The target is a polyketide cyclase from Flammeovirga. Its binding site combines a largely hydrophobic helical stretch with neighboring loops and a strand that carry more polar groups.

Target sequence: MKNAVYFTFYFLLFSVSLFAQKKTQFITVERTMKAPASAVWKVVGEEFGDIHKSHPLVVSSSYTNNQHQGCEGAERVCNLNTDGSKYVKETQVNYDPENYSFKVQITTTQGIPLVPEYSYATYKVVPLDENTSKLVFEFNYRTKPAFMGGLAKGKFKKQLSNYMLAVEHYVTTGEEVNADNFDAIKKQYETR

Starting minibinder, 93 residues: SEEEEAEIMRMAEELAQELIEIGNLPPYMQDLIDEIQFLENFPGKTGLSDAERQEKINQLKNDLAFAKDVLQGSLIEAKQMAEDLERKIREAQ

Folding the sequences together gives this model.
């Protein structure tokens, strides 16, 4: 009797799981920064097109329209390799410098496992005190194919956490972060 | 306790869902391999220019590399989830 109830329950759970597969995933990553909110905002919001200076996976970046700083409708390209075969293009929307927030909508990908229509991020910089802030990063995404989205979540969380660390380092020291120096930089924060 | 049993059931469900999703990777990866081999071995049957064909091959190889990385990472995570579940069961005894 008990075993038949458990078997029926597990069968129903497996049936629901097989038919209710999630196509879109959600990640939140946060980091408390030893920097004022305005300093973090300058880097992630105002210097939107310069993300390569604070992201170890971005080889180069630039604005793809006639913008020179972050603003509503600013567009950037993030190159993920040197031969131009892997990149993401993104638009800054809902730009709110008063509240240190914006959305980044992915518009184009090349060689990247994301579906642009369903993939976007939200940045929020939260003041904690005069010299401390928190960067909150929310990432909604769908992979190609969609079933890999949940399996890739741990990988993306790690990459986003590394990005947040690089932002703090760049904001506080002025040292640009890239793939060549990131491991050494990361070790500095593991002893803190 | 009922709380411990509920947590064990939640952890078991998460592991089962992870394993089901992992199981979809090998057939998908084989489909990618087969398509790459077709494009490489039968260029005259593709309907693509040489440039288009090579670009498709490069994209499929990128997709395969991503799937391999996801497979490795998800197997490590599933092993950790199984170890955590086993530990939780022992603690409840």
């Amino acid at each position: 009797m008990k075993n038949a109830v458990y078997f029926t329950f597990y069968f129903l759970l497996f049936s629901v799981s097989l038919f209710a597969q999630k196509k879109t995933q959600f990640i939140t990553v946060e980091r408390t920064m030893k920097a004022p909110a305005s300093a973090v905002w300058k880097v992630v919001g105002e210097e939107f097109g310069d993300i390569h200076k604070s992201h170890p996976l971005v080889v180069s970046s630039s604005y793809t329209n006639n913008q020179h700083q972050g603003c509503e409708g600013a567009e950037r390209v993030c190159n993920l390799n040197t031969d131009g075969s892997k990149y993401v293009k993104e638009t800054q929307v809902n730009y709110d410098p008063e509240n240190y927030s914006f959305k980044v909508q992915i518009t184009t990908t090349q060689g990247i496992p994301l579906v642009p229509e369903y993939s976007y991020a939200t940045y929020k910089v939260v003041p904690l005190d005069e010299n401390t802030s928190k960067l909150v990063f929310e990432f909604n995404y769908r992979t190609k194919p969609a079933f890999m989205g949940g399996l890739a979540k741990g990988k993306f969380k790690k990459q986003l956490s590394n990005y947040m660390l690089a932002v703090e380092h760049y904001v506080t020291t002025g040292e640009e972060v890239n793939a060549d120096n990131f491991d050494a930089i990361k070790k500095q924060y593991e002893t803190r | 306790s009922e709380e411990e049993e509920a947590e064990i059931m939640r952890m078991a469900e998460e592991l089962a869902q992870e394993l089901i999703e992992i199981g979809n990777l090998p057939p998908y990866m084989q489909d990618l391999i087969d398509e790459i081999q077709f494009l490489e071995n039968f260029p005259g049957k593709t309907g693509l220019s040489d440039a288009e064909r090579q670009e498709k091959i490069n994209q499929l190889k990128n997709d395969l590399a991503f799937a391999k990385d996801v497979l490795q990472g998800s197997l490590i995570e599933a092993k950790q989830m199984a170890e955590d579940l086993e530990r939780k069961i022992r603690e409840a005894q």

The helical part of the site includes target F147, M148, L151, A152, K155 and F156, with P145, D83 to K86 and Q110 to P113 alongside. The binder faced it with two helices, presenting E21, N24, L25 and Y28 from helix 1 and F66, D69 and V70 from helix 2.

All structures and outcomes here come from computation, not measurement. Each mutant was compared with the template, the best design up to that point.

## Mutant 1: Y28T

Binder Y28, in helix 1, lay against target P145, F147 and M148. Replacing it with threonine was predicted to weaken binding greatly. The mutant could not be placed reliably on the target, probably because threonine is too short to cover the nonpolar surface under the ring.

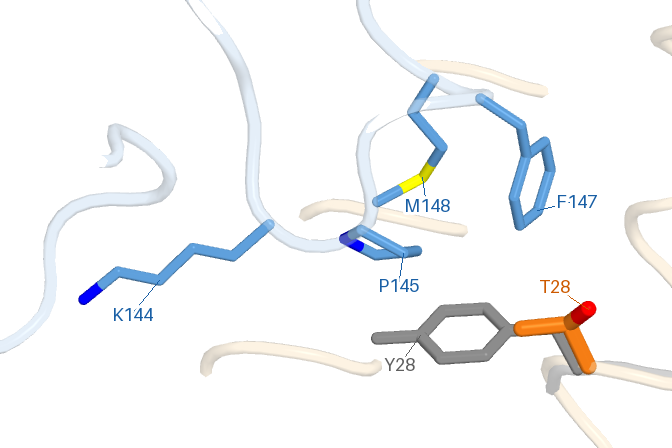
Y28T, laid onto the earlier pose, with the old side chain gray, the new one orange and target K144, P145, F147 and M148 blue. The close-ups each come from a single predicted structure, whose polar contacts are dashed; the description keeps to bonds found in a majority of the models.

## Mutant 2: E13D, E55D, D69E

Binder E13, in helix 1, had no stable contact. In helix 2, E55 grazed target Q110 and D69 formed a salt bridge with target K155. The calculation was indifferent to these substitutions. Neither new aspartate engaged the target and E69 kept the bridge, suggesting that either acid can serve there.

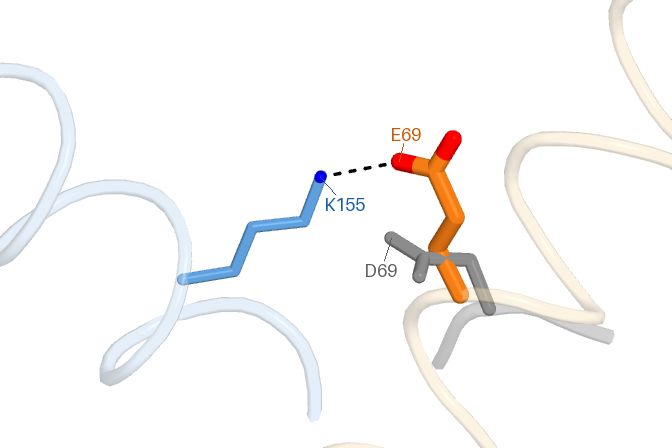
D69E beside target K155.

## Mutant 3: E55N

Binder E55, at the fringe of target Q110, became a neutral amide. The modelled interaction stayed about as strong. N55 made no lasting contact, the pose shifted, and binder D69 stopped packing against target K155, all at little apparent cost.

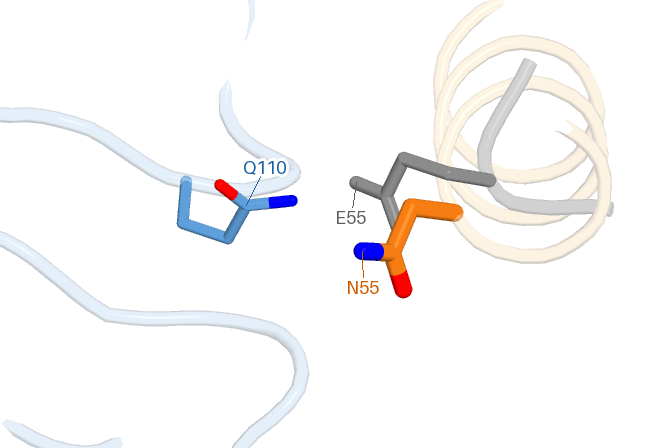
E55N with target Q110.

## Mutant 4: A16V

In helix 1, binder A16 only brushed target F14. Valine was computed to be neutral. It found no consistent partner, so its added bulk probably lay outside the interface.

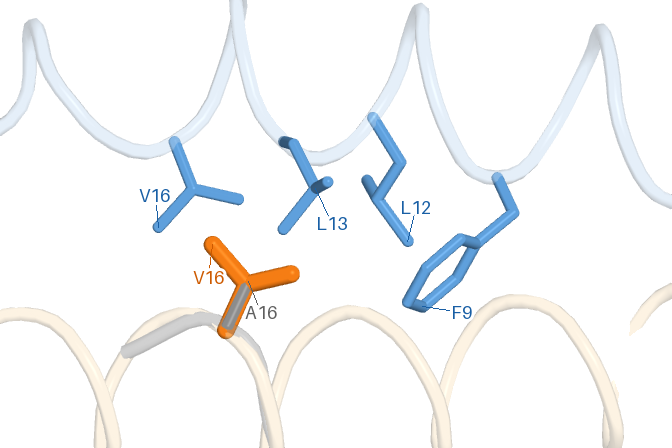
A16V, with the old binder laid onto the new pose, near target F9, L12, L13 and V16.

## Mutant 5: Q17M, E55F, E77Q

Binder Q17, in helix 1, had no regular partner, while E55 skimmed target Q110 and E77, in helix 2, skimmed target G154 and K155. Predicted binding hardly changed. F55 rested on target Q110, but M17 and Q77 stayed free. A ring may gain little from such a polar neighbor.

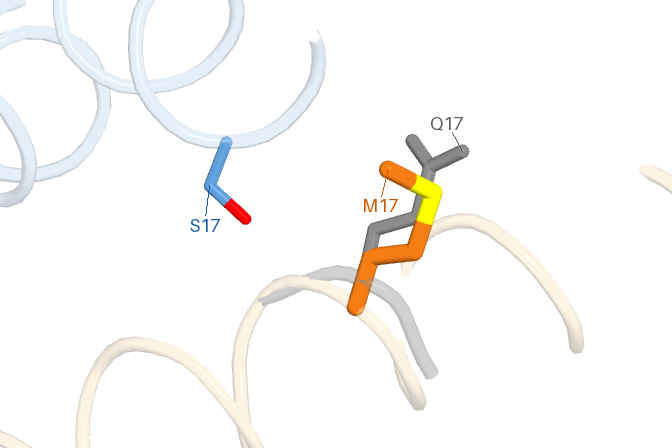
Q17M with target S17.

## Mutant 6: E18F

Binder E18, in helix 1, just reached target L151. The substitution was favored by the calculation, and this mutant became the template. F18 packed against L151, and a nonpolar ring likely suits that leucine better than a carboxylate, which prefers water.

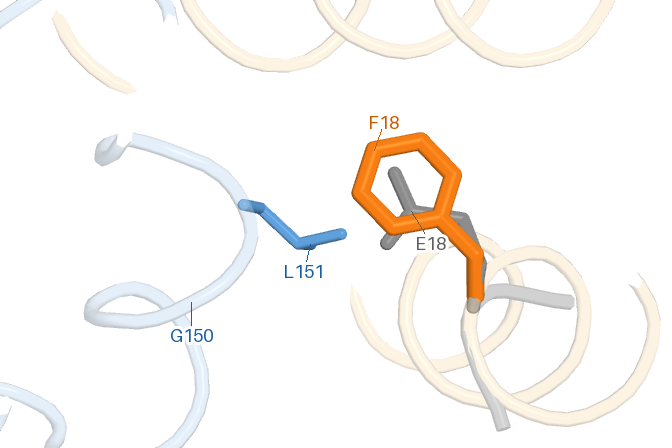
E18F beside target G150 and L151.

## Mutant 7: F66M

From helix 2, binder F66 nestled among target P113, M148, K155 and F156. With methionine, the modelled interaction got weaker. M66 touched target G111, I112 and P113 in a shifted pose. Binder Y28 lost target M148, D69 lost its salt bridge, and V70 traded target A152 for M148. The broad, rigid ring apparently held the loop and helical surfaces at once, which a flexible chain could not.

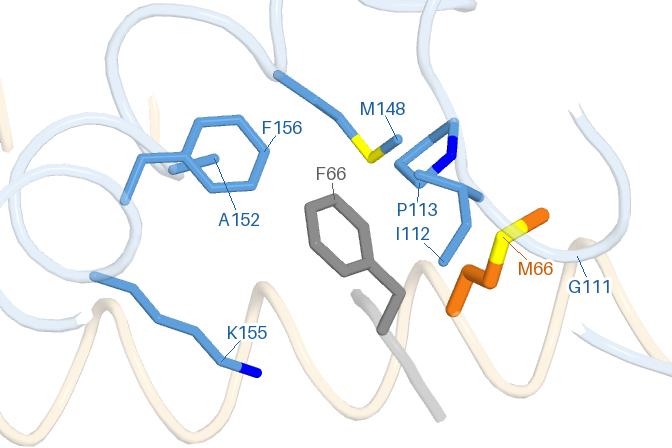
F66M among target G111, I112, P113, M148, A152, K155 and F156.

## Mutant 8: S74L

Binder S74, a small residue in helix 2, sat against target L151. Leucine was computed to be strongly unfavorable. L74 still touched L151, but binder F18 and E21 lost it, and L25 lost target F147. Although binder F66 gained target A152 and V70 gained M148, the larger side chain seems to have crowded helix 1 away.

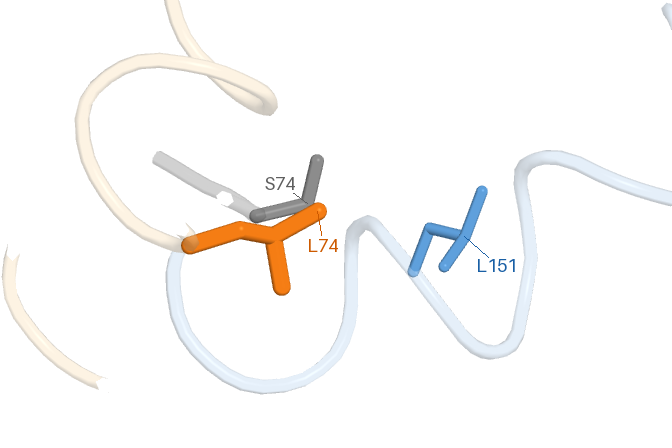
S74L beside target L151.

## Mutant 9: E21I

Binder E21, in helix 1, contacted target Q21 and L151. By the score, isoleucine was equivalent. It kept both partners and added target F147, while binder I22 reached target L151. These extra contacts do not explain the flat result.

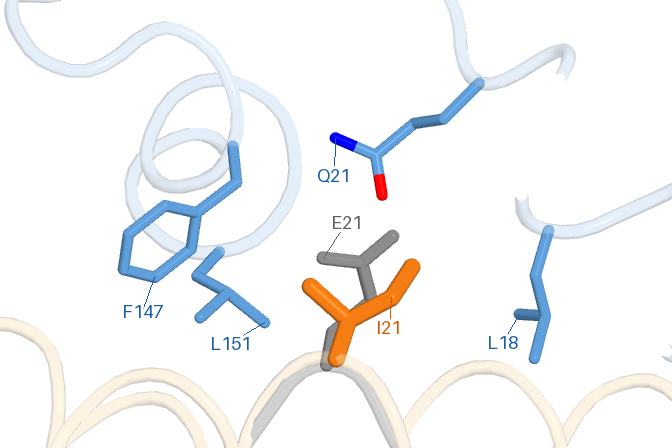
E21I among target L18, Q21, F147 and L151.

## Mutant 10: E21N, E55L, D63L

Binder E21 lay against target Q21 and L151, E55 grazed target Q110, and D63, in helix 2, had no stable contact. Together the substitutions were predicted to strengthen binding, and all three joined E18F in the template.

N21 met target F147 and L151, L55 met target S85, and L63 covered target G111, I112 and P113. Elsewhere, binder I22 reached target L151, N58 hydrogen-bonded to target D83, and Q59 settled on target S85. Exchanging a charge for leucine beside a nonpolar loop is a plausible cause, but none of the three was tested alone.

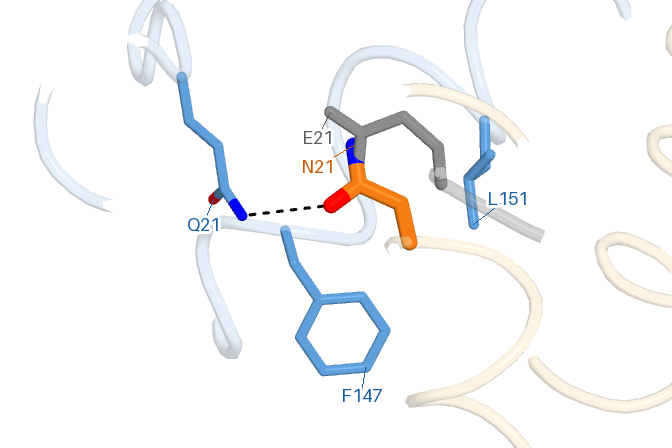
E21N with target Q21, F147 and L151.

## Mutant 11: N24Y, N58Q, Q59S

Binder N24, in helix 1, rested on target F147. In helix 2, N58 hydrogen-bonded to target D83, while Q59 touched target S85 and hydrogen-bonded to Q110. This mutant was far inferior by the score.

Y24 kept F147, but Q58 and S59 merely leaned on S85 and Q110, respectively, and both hydrogen bonds disappeared. Binder N62 lost target K86 and S74 lost target L151, although Y28 gained a hydrogen bond to the backbone of target K144. Hydrogen bonds need precise reach, so the altered lengths may have mattered, as may the bulk of Y24.

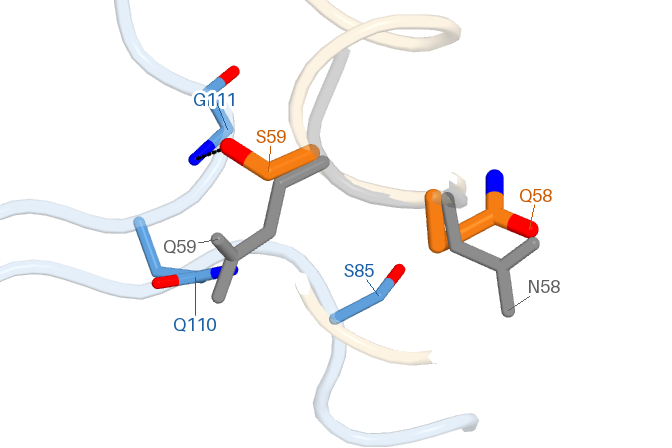
Q59S and N58Q, with the old binder laid onto the new pose, near target S85, Q110 and G111.

## Mutant 12: Q17R

Binder Q17 still lacked a target partner. Arginine left predicted binding essentially unchanged. It made no lasting contact either, and presumably remained in solvent.

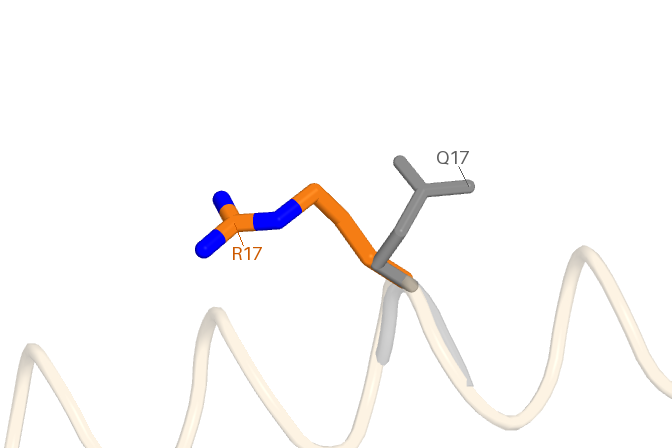
Q17R, with the old binder laid onto the new pose and no target residue close enough to draw.

## Mutant 13: Q17N, Y28I, F66Y

Binder Q17 was free, Y28 lay on target P145 and M148, and F66 touched target P113, M148, A152, K155 and F156. The calculation heavily disfavored this combination. N17 stayed free, I28 exchanged M148 for target F147, and Y66 lost M148 and A152. Removing one ring and adding a polar hydroxyl to the other could each have spoiled the hydrophobic fit, but their effects cannot be separated.

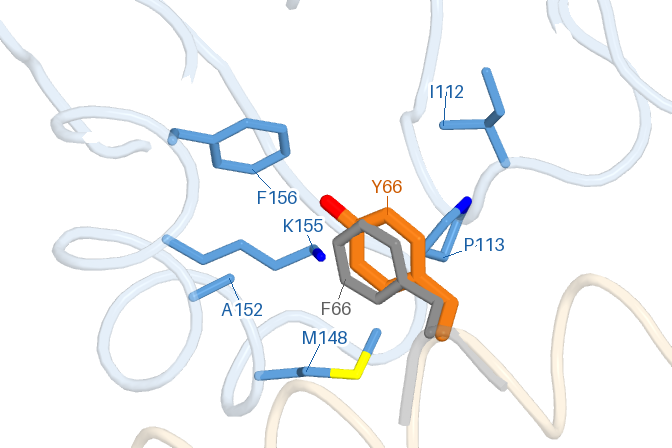
F66Y among target I112, P113, M148, A152, K155 and F156.

## Mutant 14: N24G, A67V, D69I

Binder N24 contacted target F147, A67 in helix 2 brushed target M148, and D69 paired with target K155. The set was computed to be unfavorable. G24 scarcely reached F147, V67 packed against M148 as binder Y28 lost it, and I69 touched K155 without a salt bridge. The missing charge, the lost packing or glycine's tendency to loosen helices could be responsible.

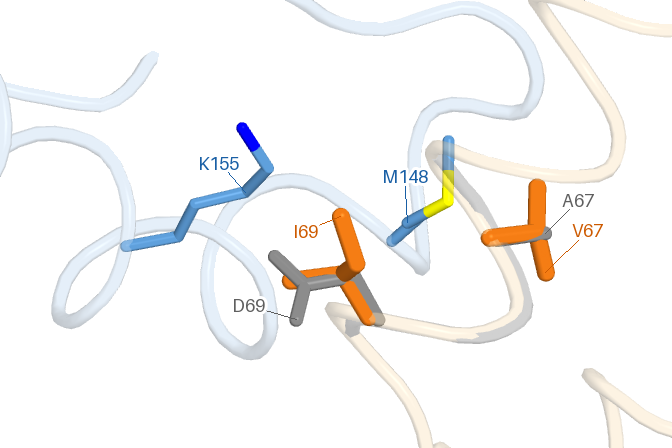
D69I and A67V beside target M148 and K155.

## Mutant 15: Q17E, K45E, N62S

Binder Q17 and the loop residue K45 had no stable contacts. N62, in helix 2, hydrogen-bonded to the backbone and side chain of target S85 and touched target K86 and G111. The modelled interaction held roughly level. E17 reached target V16, E45 stayed free, and S62 kept only G111. Either the bonds to S85 contributed little or another substitution offset their loss.

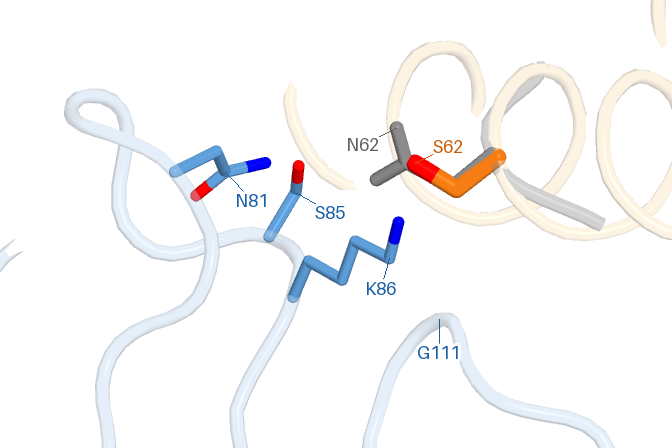
N62S with target N81, S85, K86 and G111.

## Mutant 16: S74L

In the template now carrying N21, L55 and L63, binder S74 still rested on target L151. Leucine was predicted to weaken binding here too. L74 touched L151 and binder V70 gained target M148 and K155, but binder F18 lost L151 and N21 lost both F147 and L151. The repeated pattern supports crowding of helix 1 as the cause.

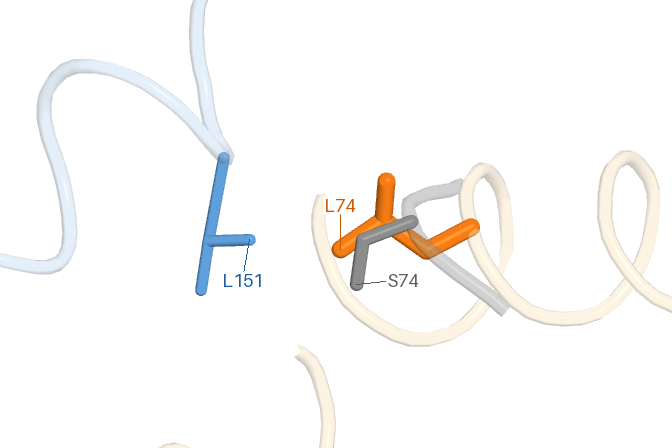
S74L next to target L151.

## What the predictions favor

The best design was mutant 10, carrying E18F, E21N, E55L and D63L. It was far superior to the start by the score, and its interface was predicted with confidence.

Final sequence: SEEEEAEIMRMAEELAQFLINIGNLPPYMQDLIDEIQFLENFPGKTGLSDAERQLKINQLKNLLAFAKDVLQGSLIEAKQMAEDLERKIREAQ

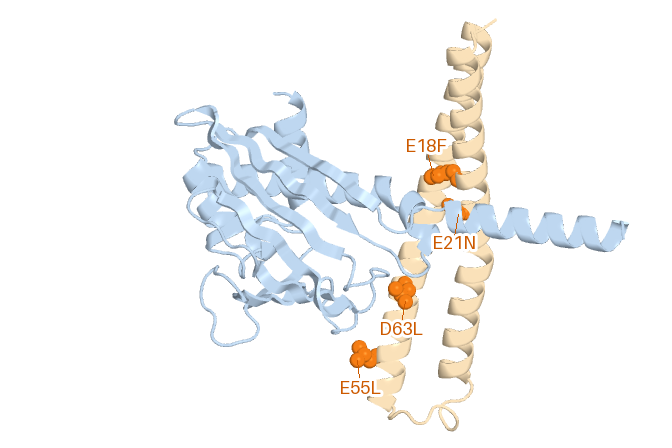
The final complex, with the target pale blue, the binder pale orange and the side chains that differ from the start as orange spheres.

The predictions favor a binder that covers target F147, M148 and L151 with mostly nonpolar side chains. Single substitutions support aromatic rings at binder positions 18, 28 and 66, with I22, L25 and V70 completing the modelled patch. Binder position 21 accepted varied chemistry, whereas position 74 favored small serine over leucine in both templates.

Evidence for the rest comes mainly from combined substitutions and is less certain. It favors leucine at binder position 63 against target G111 to P113, the amides N58 and Q59 for hydrogen bonds to target D83 and Q110, and an acid at position 69 opposite target K155. Binder positions 13, 16, 17, 45 and 77 appeared to offer little. The calculations argue against removing the rings at 28 or 66, adding bulk at 74, or giving up the polar pairings at 58, 59 and 69.